How does a small protein hold on to a helical surface where greasy side chains lie among charged and polar ones? It has to cover the former without stranding the latter away from water or a partner. Here the surface belongs to a neurochondrin-like protein from an unclassified Rotaria, and the binder is a 64-residue minibinder.

The target, possibly a single domain of the protein: MNLSETNNDIQLTMVEILEFIWTLVDNTILIPQLLKANCVAFTLKWINMKELPFAIQRASIRLLYNMARHEKGCDALKGADALRLLQEFKQRTLDPTVDDTAYEDMRLLFSMALALLTEPKEIKSDAKSLRKVLDKLMQMTVNTAQKKNHKYGDFDISEPLVVFTKLFVHDDIVHYCVKESQVKNMKVPSKIAFFCDLVMQFRGALANDDELDQLTLTALMNIIWSISFHDDYVNELKSSAKFLITVKSLANDDGEAWVEQYVPKHMSSVKKAAAGILWNLDENNPG

The starting binder: STKEVVRKIQKLIKEADDDDFVIDEDDIQAMSDDEKYELMTRKLDAKYLRKLFKMLSGEEVDDD

Modelled complex:
Amino acid sequence: MNLSETNNDIQLTMVEILEFIWTLVDNTILIPQLLKANCVAFTLKWINMKELPFAIQRASIRLLYNMARHEKGCDALKGADALRLLQEFKQRTLDPTVDDTAYEDMRLLFSMALALLTEPKEIKSDAKSLRKVLDKLMQMTVNTAQKKNHKYGDFDISEPLVVFTKLFVHDDIVHYCVKESQVKNMKVPSKIAFFCDLVMQFRGALANDDELDQLTLTALMNIIWSISFHDDYVNELKSSAKFLITVKSLANDDGEAWVEQYVPKHMSSVKKAAAGILWNLDENNPG
Amino acid sequence: STKEVVRKIQKLIKEADDDDFVIDEDDIQAMSDDEKYELMTRKLDAKYLRKLFKMLSGEEVDDD
């Protein structure tokens, strides 16, 4: 199949195949198979081919984003100079004056990919320019949280949460998301209560043989840790005894119940974040 | 459906008699993680996916 000679039927076939592939690997443990297939190079080639239809470029960005969700995929994309190529794609393709749903979906995927590929301190922290993306990420988190399987609109709940861990190093983004973001159907009185309820819901995820559940708890704990640096939010974080008990339990998990060779890989990160939260809340007494 | 997508992949790669690509599920959303893992490691492995990506890019494919 020659992409430069494609018609609508052939292009629809490519879109269907790419959607199949990205859906197949929405579990991050399967990303190494794509890397072995040289998917990084092909994806970067496709986003730079000006003659390709918008739908194929969008599908390529989604596939690239899925690779960035894995540490080895992120490293491979950085090594292929993906950040520079994505910036060139943005200048060429994503016209900021277009008010179109398809462009908004592409901007969301592009922003999520950039957040995963950029060092957190190097992310531009202009919450004003990111408001639509931040509102969509908050809404995605609420929508996925309300589903029994924690999936909505082709996203798992872990996906927006991991992006937030990168973005929440910036105080104005934390403030916007917690105080100002536009979210419908949240069913709790505040975003802080919402995140705390999710921590309690996922508190047992380290015992699950499910990578996305463990990643979700890890991201939630890092999000709360970032929030806990802000004095304005400390009293609300401390207001739930059940939440504090949960965080203390996570901080003090000594692993005695784990078989030595089966210690969960995310345990160290969760314990570190839990201890950091307790430190910021002045709740670091054992017990 | 999953069967339809697999048939399109087989047609694109021109593998006429490869039973390894028979998938019983109609919808990838219904596949378990174990089924997805088996597909990605035994049937749509890295060599096969690289060939697919070359075909989608309009590149010449060498079976060696």

All structures and binding effects below are predicted by computation; none is measured. Each mutant is made from the best design so far, the incumbent, and compared with it. Swaps are always in the binder.

## Mutant 1

Binder Y37 touches target L30, L49 rests against target A37, and loop residue D45 has no lasting contact. What do Y37R, D45N and L49F do together?

The mutant ranks better and becomes the incumbent. F49 reaches target I21, L30, Q33 and L34, R37 lies against target F20 and L24, and N45 grazes target Q33. Binder K36 and L39 lose target L24, while A46 gains a backbone hydrogen bond to target Q33. The ring plausibly fills a hydrophobic hollow better than leucine, though no swap is isolated.

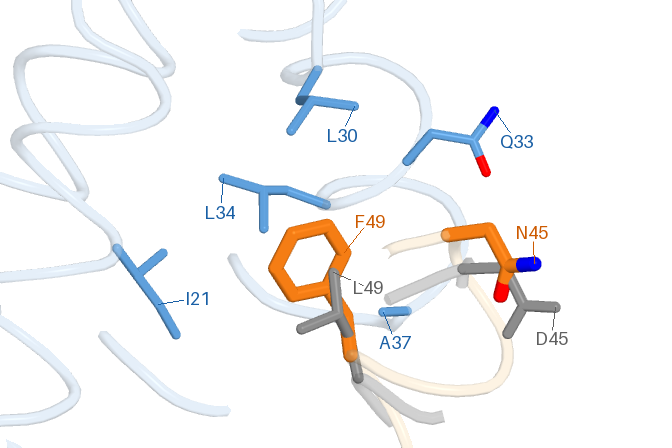
L49F and D45N near target I21, L30, Q33 and L34, with old side chains gray, new ones orange and target residues blue. Only one of the repeated predictions is pictured each time, with dashes for its possible hydrogen bonds; a bond that most other predictions lack is treated as absent in the text.

## Mutant 2

Binder D17 sits in a loop without a stable target contact. Does D17G matter?

It is predicted to be advantageous and is carried forward. Glycine makes no lasting contact either, although binder L12 now meets target M1. The contacts do not clearly explain the gain; glycine may ease the loop's turn.

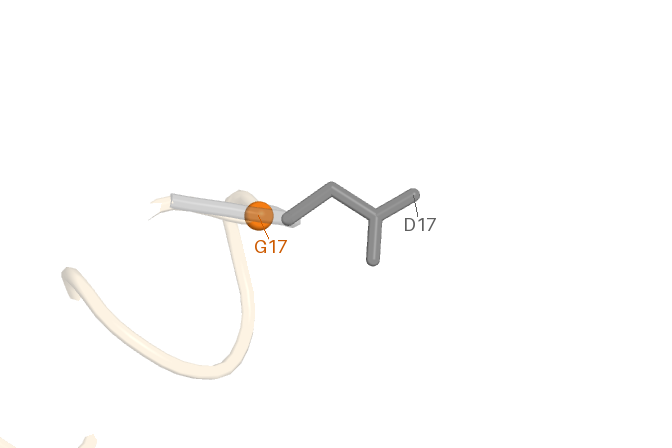
D17G, with no target residue near enough to draw.

## Mutant 3

Binder A46 touches target Q33 and K36, R50 meets target A37, and E59 touches target F42 and forms a salt bridge with target K45. How do A46W, R50M and E59V fare?

They rank far worse, and the model cannot place the binder reliably. Crowding by tryptophan or loss of the salt bridge could be responsible.

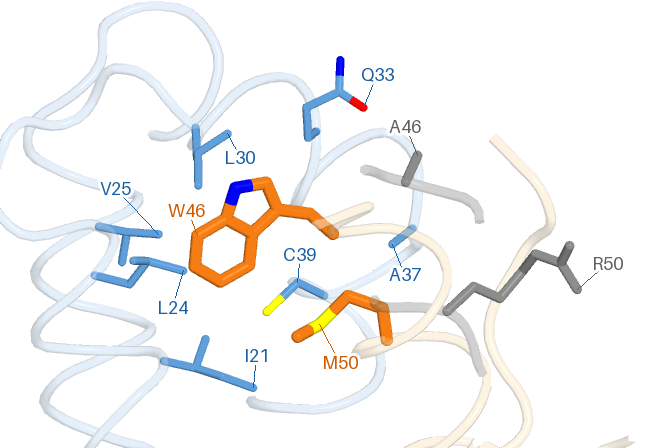
A46W and R50M, overlaid on the incumbent's pose near target Q33 and A37.

## Mutant 4

Binder M40 covers target F20 and L24, F49 occupies the hollow by target I21, and F53 touches target L34, A37, C39, F42 and W46. What follows from M40Y, F49Y and F53V?

The set is predicted to be severely damaging, leaving no trustworthy binding arrangement. Y49 may bury an unpaired hydroxyl, V53 may leave a cavity, and Y40 may fit less easily than flexible methionine.

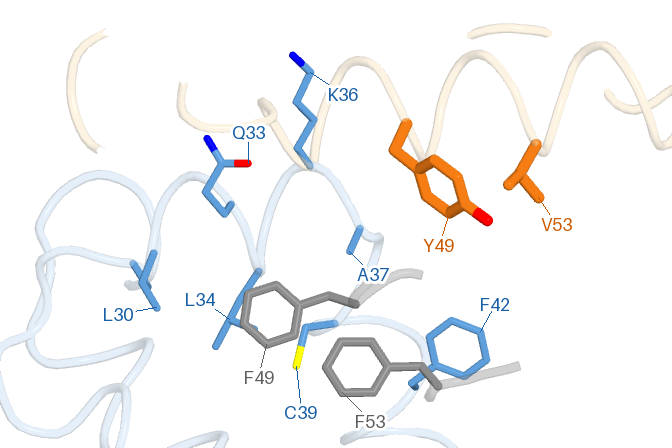
F49Y and F53V, overlaid on the incumbent's pose near target L30, L34 and F42.

## Mutant 5

Binder K8 pairs with target E16, R50 touches target A37, and L56 lies against target M14 and I17. What is the effect of K8T, R50K and L56R?

By the model, this mutant is much less likely to bind, and its placement is uncertain. A charge among hydrophobic neighbours at position 56 is one suspect, and removal of the K8 salt bridge another.

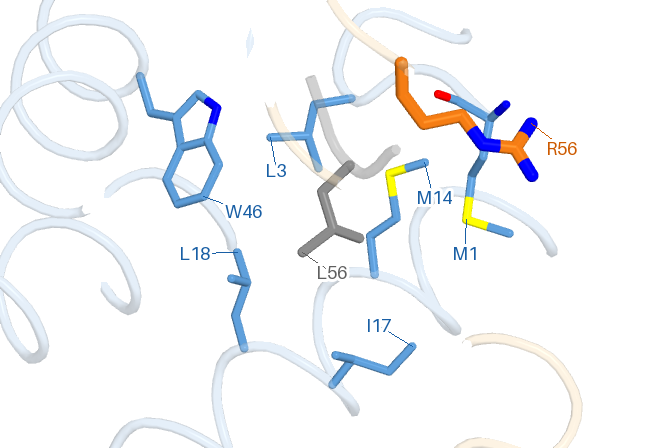
L56R, overlaid on the incumbent's pose near target M14, I17 and W46.

## Mutant 6

Binder V5 contacts target E16, I17 and F20, T41 meets target L30, and A46 adjoins target Q33 and K36. Do V5T, T41I and A46G help or hurt?

They are expected to hurt greatly, and no dependable complex emerges. Threonine brings a hydroxyl to a largely nonpolar contact, and glycine may loosen the fourth helix, but the causes cannot be separated.

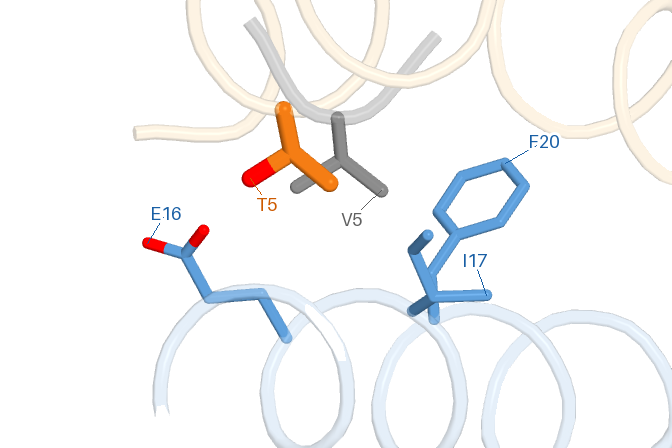
V5T, overlaid on the incumbent's pose near target E16, I17 and F20.

## Mutant 7

Binder R50 touches target A37, F53 spans the patch around target F42, and S57 touches that ring and hydrogen-bonds to target W46. Where do R50L, F53Q and S57T rank?

Far worse, with the binder sitting differently. L50 now meets target F42, Q53 meets target F42, K45 and W46, and T57 reaches target M49. Losing the F53 ring probably removes an anchor, though the other swaps may contribute.

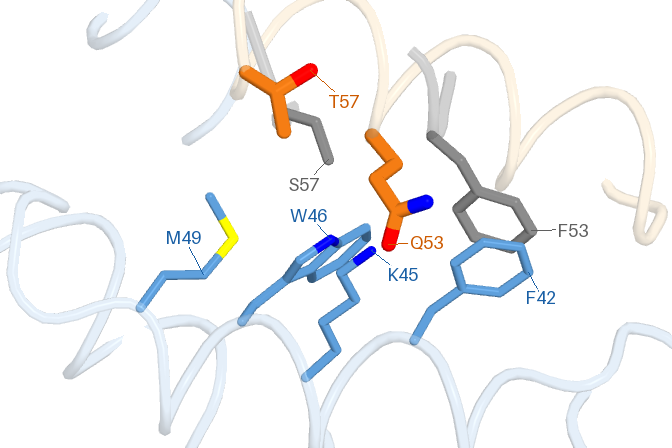
F53Q and S57T near target F42, K45, W46 and M49, with the old binder overlaid on the new pose.

## Mutant 8

Binder I9 touches target I17 and F20, F53 reaches target F42 and W46, and L56 covers target M14 and I17. What happens with I9V, F53I and L56N?

The combination is predicted to be strongly deleterious, with no convincing docked structure. Two side chains shrink and one turns polar, which likely leaves too little hydrophobic surface buried.

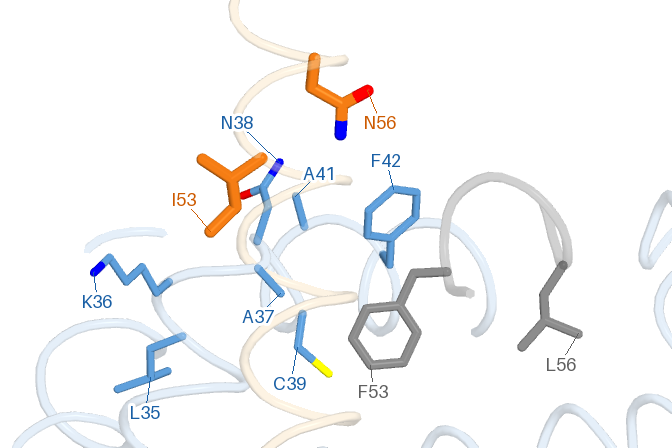
F53I and L56N, overlaid on the incumbent's pose near target A37, C39 and F42.

## Mutant 9

Binder F49 sits among target I21, L30, Q33 and L34. What does F49Q do alone?

This single swap ranks far worse, and the model no longer settles on a complex. Here the loss belongs to one position. An amide presumably gives up water without finding enough polar partners in this mostly aliphatic hollow.

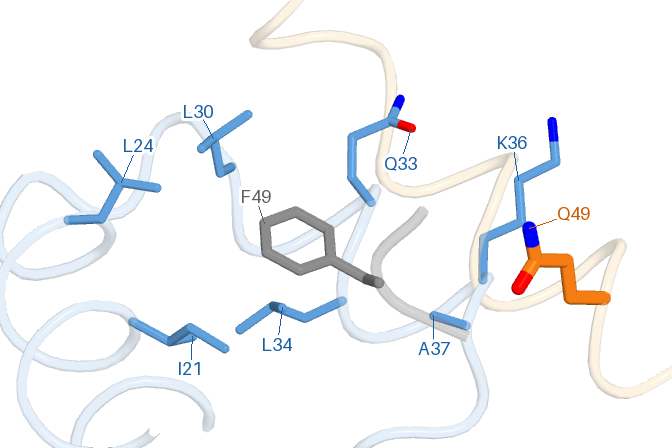
F49Q, overlaid on the incumbent's pose near target I21, L30, Q33 and L34.

## Mutant 10

Binder K36 has no lasting contact, M55 brushes target M1 and N2, and S57 touches target F42 and hydrogen-bonds to target W46. How do K36L, M55K and S57D fare?

They are predicted to be beneficial, giving a new incumbent. D57 keeps the hydrogen bond, lies against target F42, K45 and W46, and takes over the salt bridge to K45 from binder E59. L36 and K55 make no persistent contact, while binder L52 gains target I17 and F53 gains target I21. Aspartate's ability to serve two polar partners may explain the gain, but it is not tested alone.

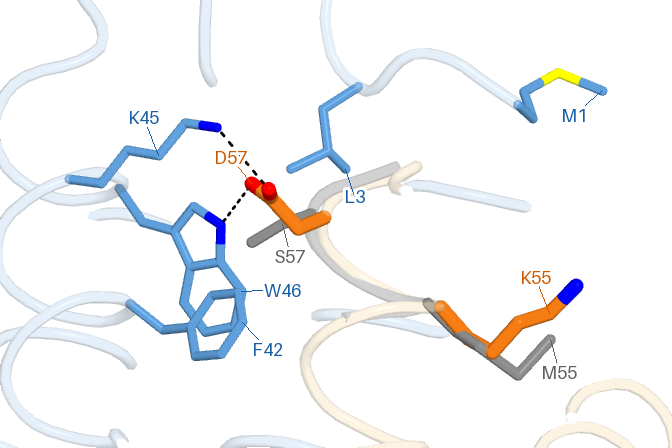
S57D and M55K, with target M1, F42, K45 and W46.

## Mutant 11

Binder A46 touches target Q33 and K36, with a backbone hydrogen bond to the former. What does A46D change?

The swap is predicted to be tolerated, ranking about the same, so the incumbent stays. Aspartate keeps the same contacts and forms no salt bridge with target K36. A bond made through the backbone probably does not require alanine.

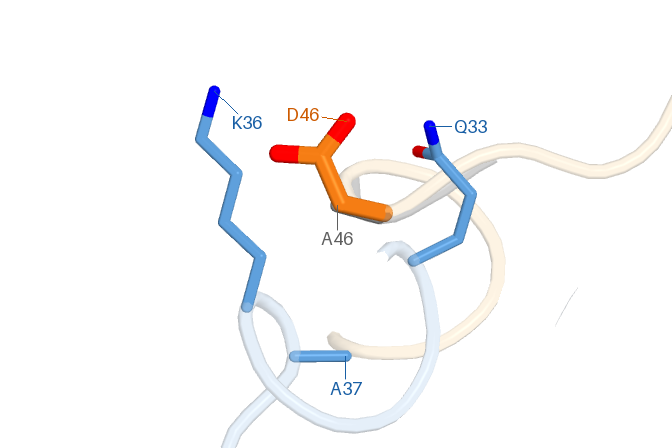
A46D beside target Q33, K36 and A37.

## Mutant 12

Binder V6 touches target F20, A46 adjoins target Q33 and K36, and L52 meets target I17. What comes of V6R, A46L and L52I?

Predicted binding becomes far less likely, and the binder's position is unresolved. Arginine may disturb a nonpolar contact, leucine may crowd position 46, or beta-branched isoleucine may suit the helix poorly.

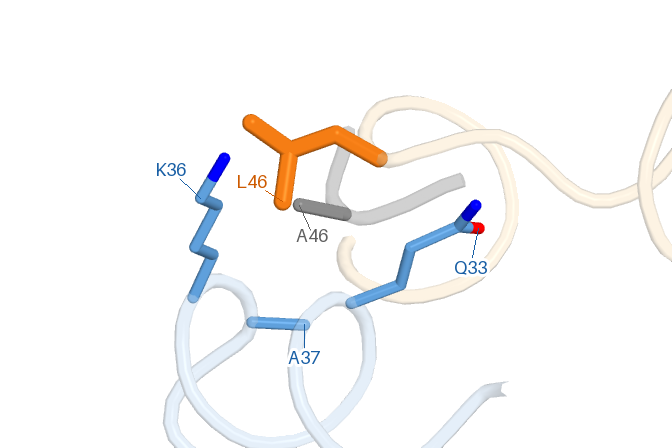
A46L beside target Q33, K36 and A37.

## Mutant 13

Binder M40 covers target F20 and L24, D57 links target K45 and W46, and G58 skims target M1. How does the design respond to M40G, D57E and G58A?

It ranks far worse and shifts on the target. G40 only grazes target L30 and Q33, E57 retains just target F42, and A58 has no regular partner. Binder V5 and R37 lose contacts, while E25, I28 and D33 gain others. Losing both methionine's bulk and aspartate's polar bonds likely outweighs those gains.

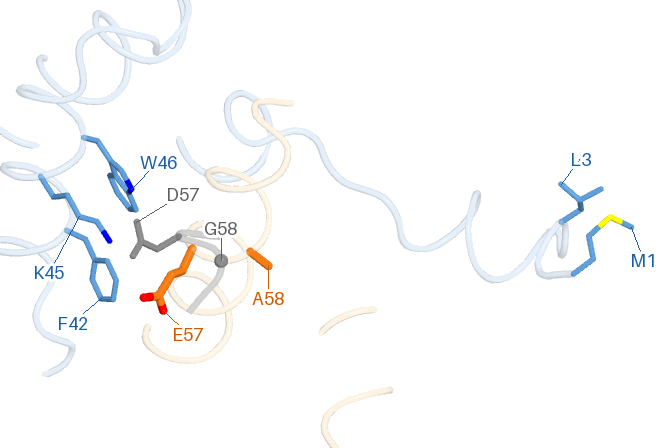
D57E and G58A, with target M1, F42, K45 and W46.

## Mutant 14

Binder K8 pairs with target E16, N45 brushes target Q33, and R50 touches target A37 and hydrogen-bonds to the backbone of target K36. What about K8S, N45L and R50M?

These swaps are expected to hurt badly, and the modelled complex is unreliable. Serine cannot form the salt bridge, nor methionine donate the hydrogen bond, so lost polar links are a reasonable explanation.

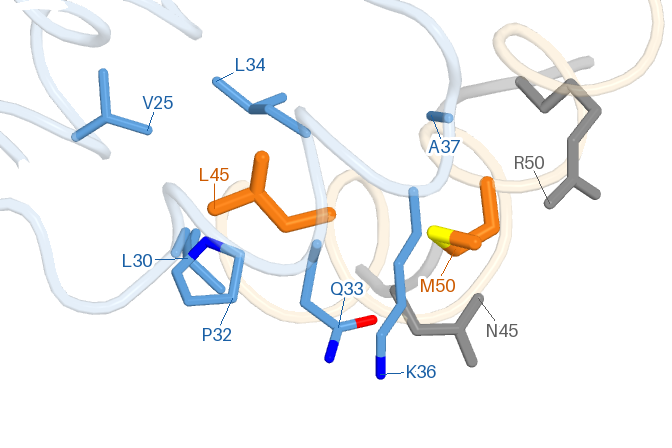
N45L and R50M, overlaid on the incumbent's pose near target Q33, K36 and A37.

## Mutant 15

Binder L12, in the first helix, only just reaches target I17. Does L12F alter the ranking?

It is predicted to be neutral and is not kept. The ring contacts target T13 and I17, so added contact need not mean a better design.

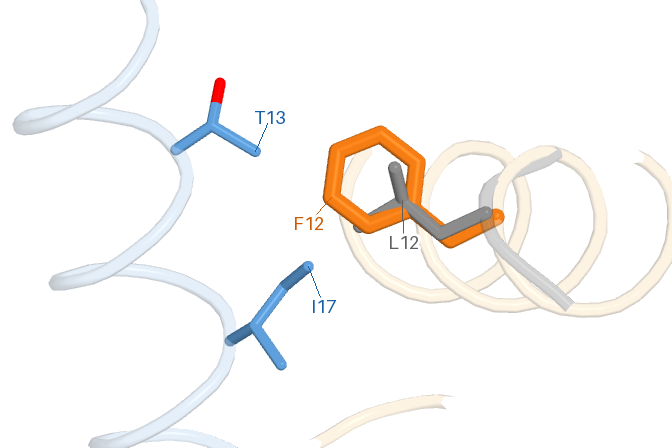
L12F beside target T13 and I17.

## Mutant 16

Binder N45 lightly touches target Q33 from a loop. What does N45D, restoring the starting residue, do?

The ranking is about level, and N45 stays. Aspartate grazes target Q33 too, suggesting that mutant 1 owes its gain mainly to its other swaps.

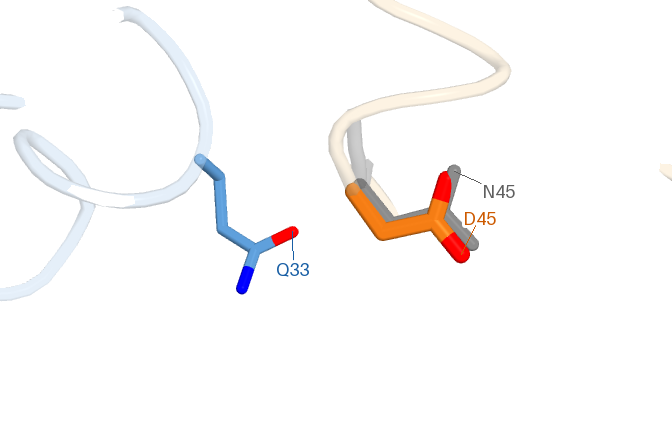
N45D beside target Q33.

## What the target wants

The best design is mutant 10, which carries D17G, K36L, Y37R, D45N, L49F, M55K and S57D. It ranks far better than the start, with a confidently predicted interface.

Its sequence: STKEVVRKIQKLIKEAGDDDFVIDEDDIQAMSDDELRELMTRKLNAKYFRKLFKKLDGEEVDDD

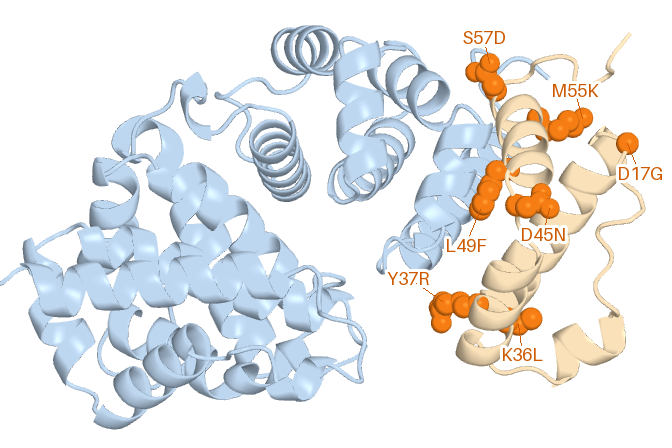
The final complex, with the target pale blue, the binder pale orange and side chains that differ from the start as orange spheres.

The predictions favor a hydrophobic face on the binder's fourth helix, with F49 against target I21, L30 and L34, F53 against target F42 and W46, and L52 and L56 by target I17. Only F49 is supported by a single swap. Binder V5, V6, I9 and M40 extend the nonpolar cover around target F20.

At the rim, they favor matched polar groups: binder K8 for target E16, R50 for the backbone of target K36, and D57 for target K45 and W46. Glycine is preferred at binder position 17, while positions 12, 45 and 46 each accept at least one alternative. The predictions argue against a polar amide at position 49 and, less directly, against shrinking the other hydrophobic anchors, making them polar or stripping away the rim's bonds.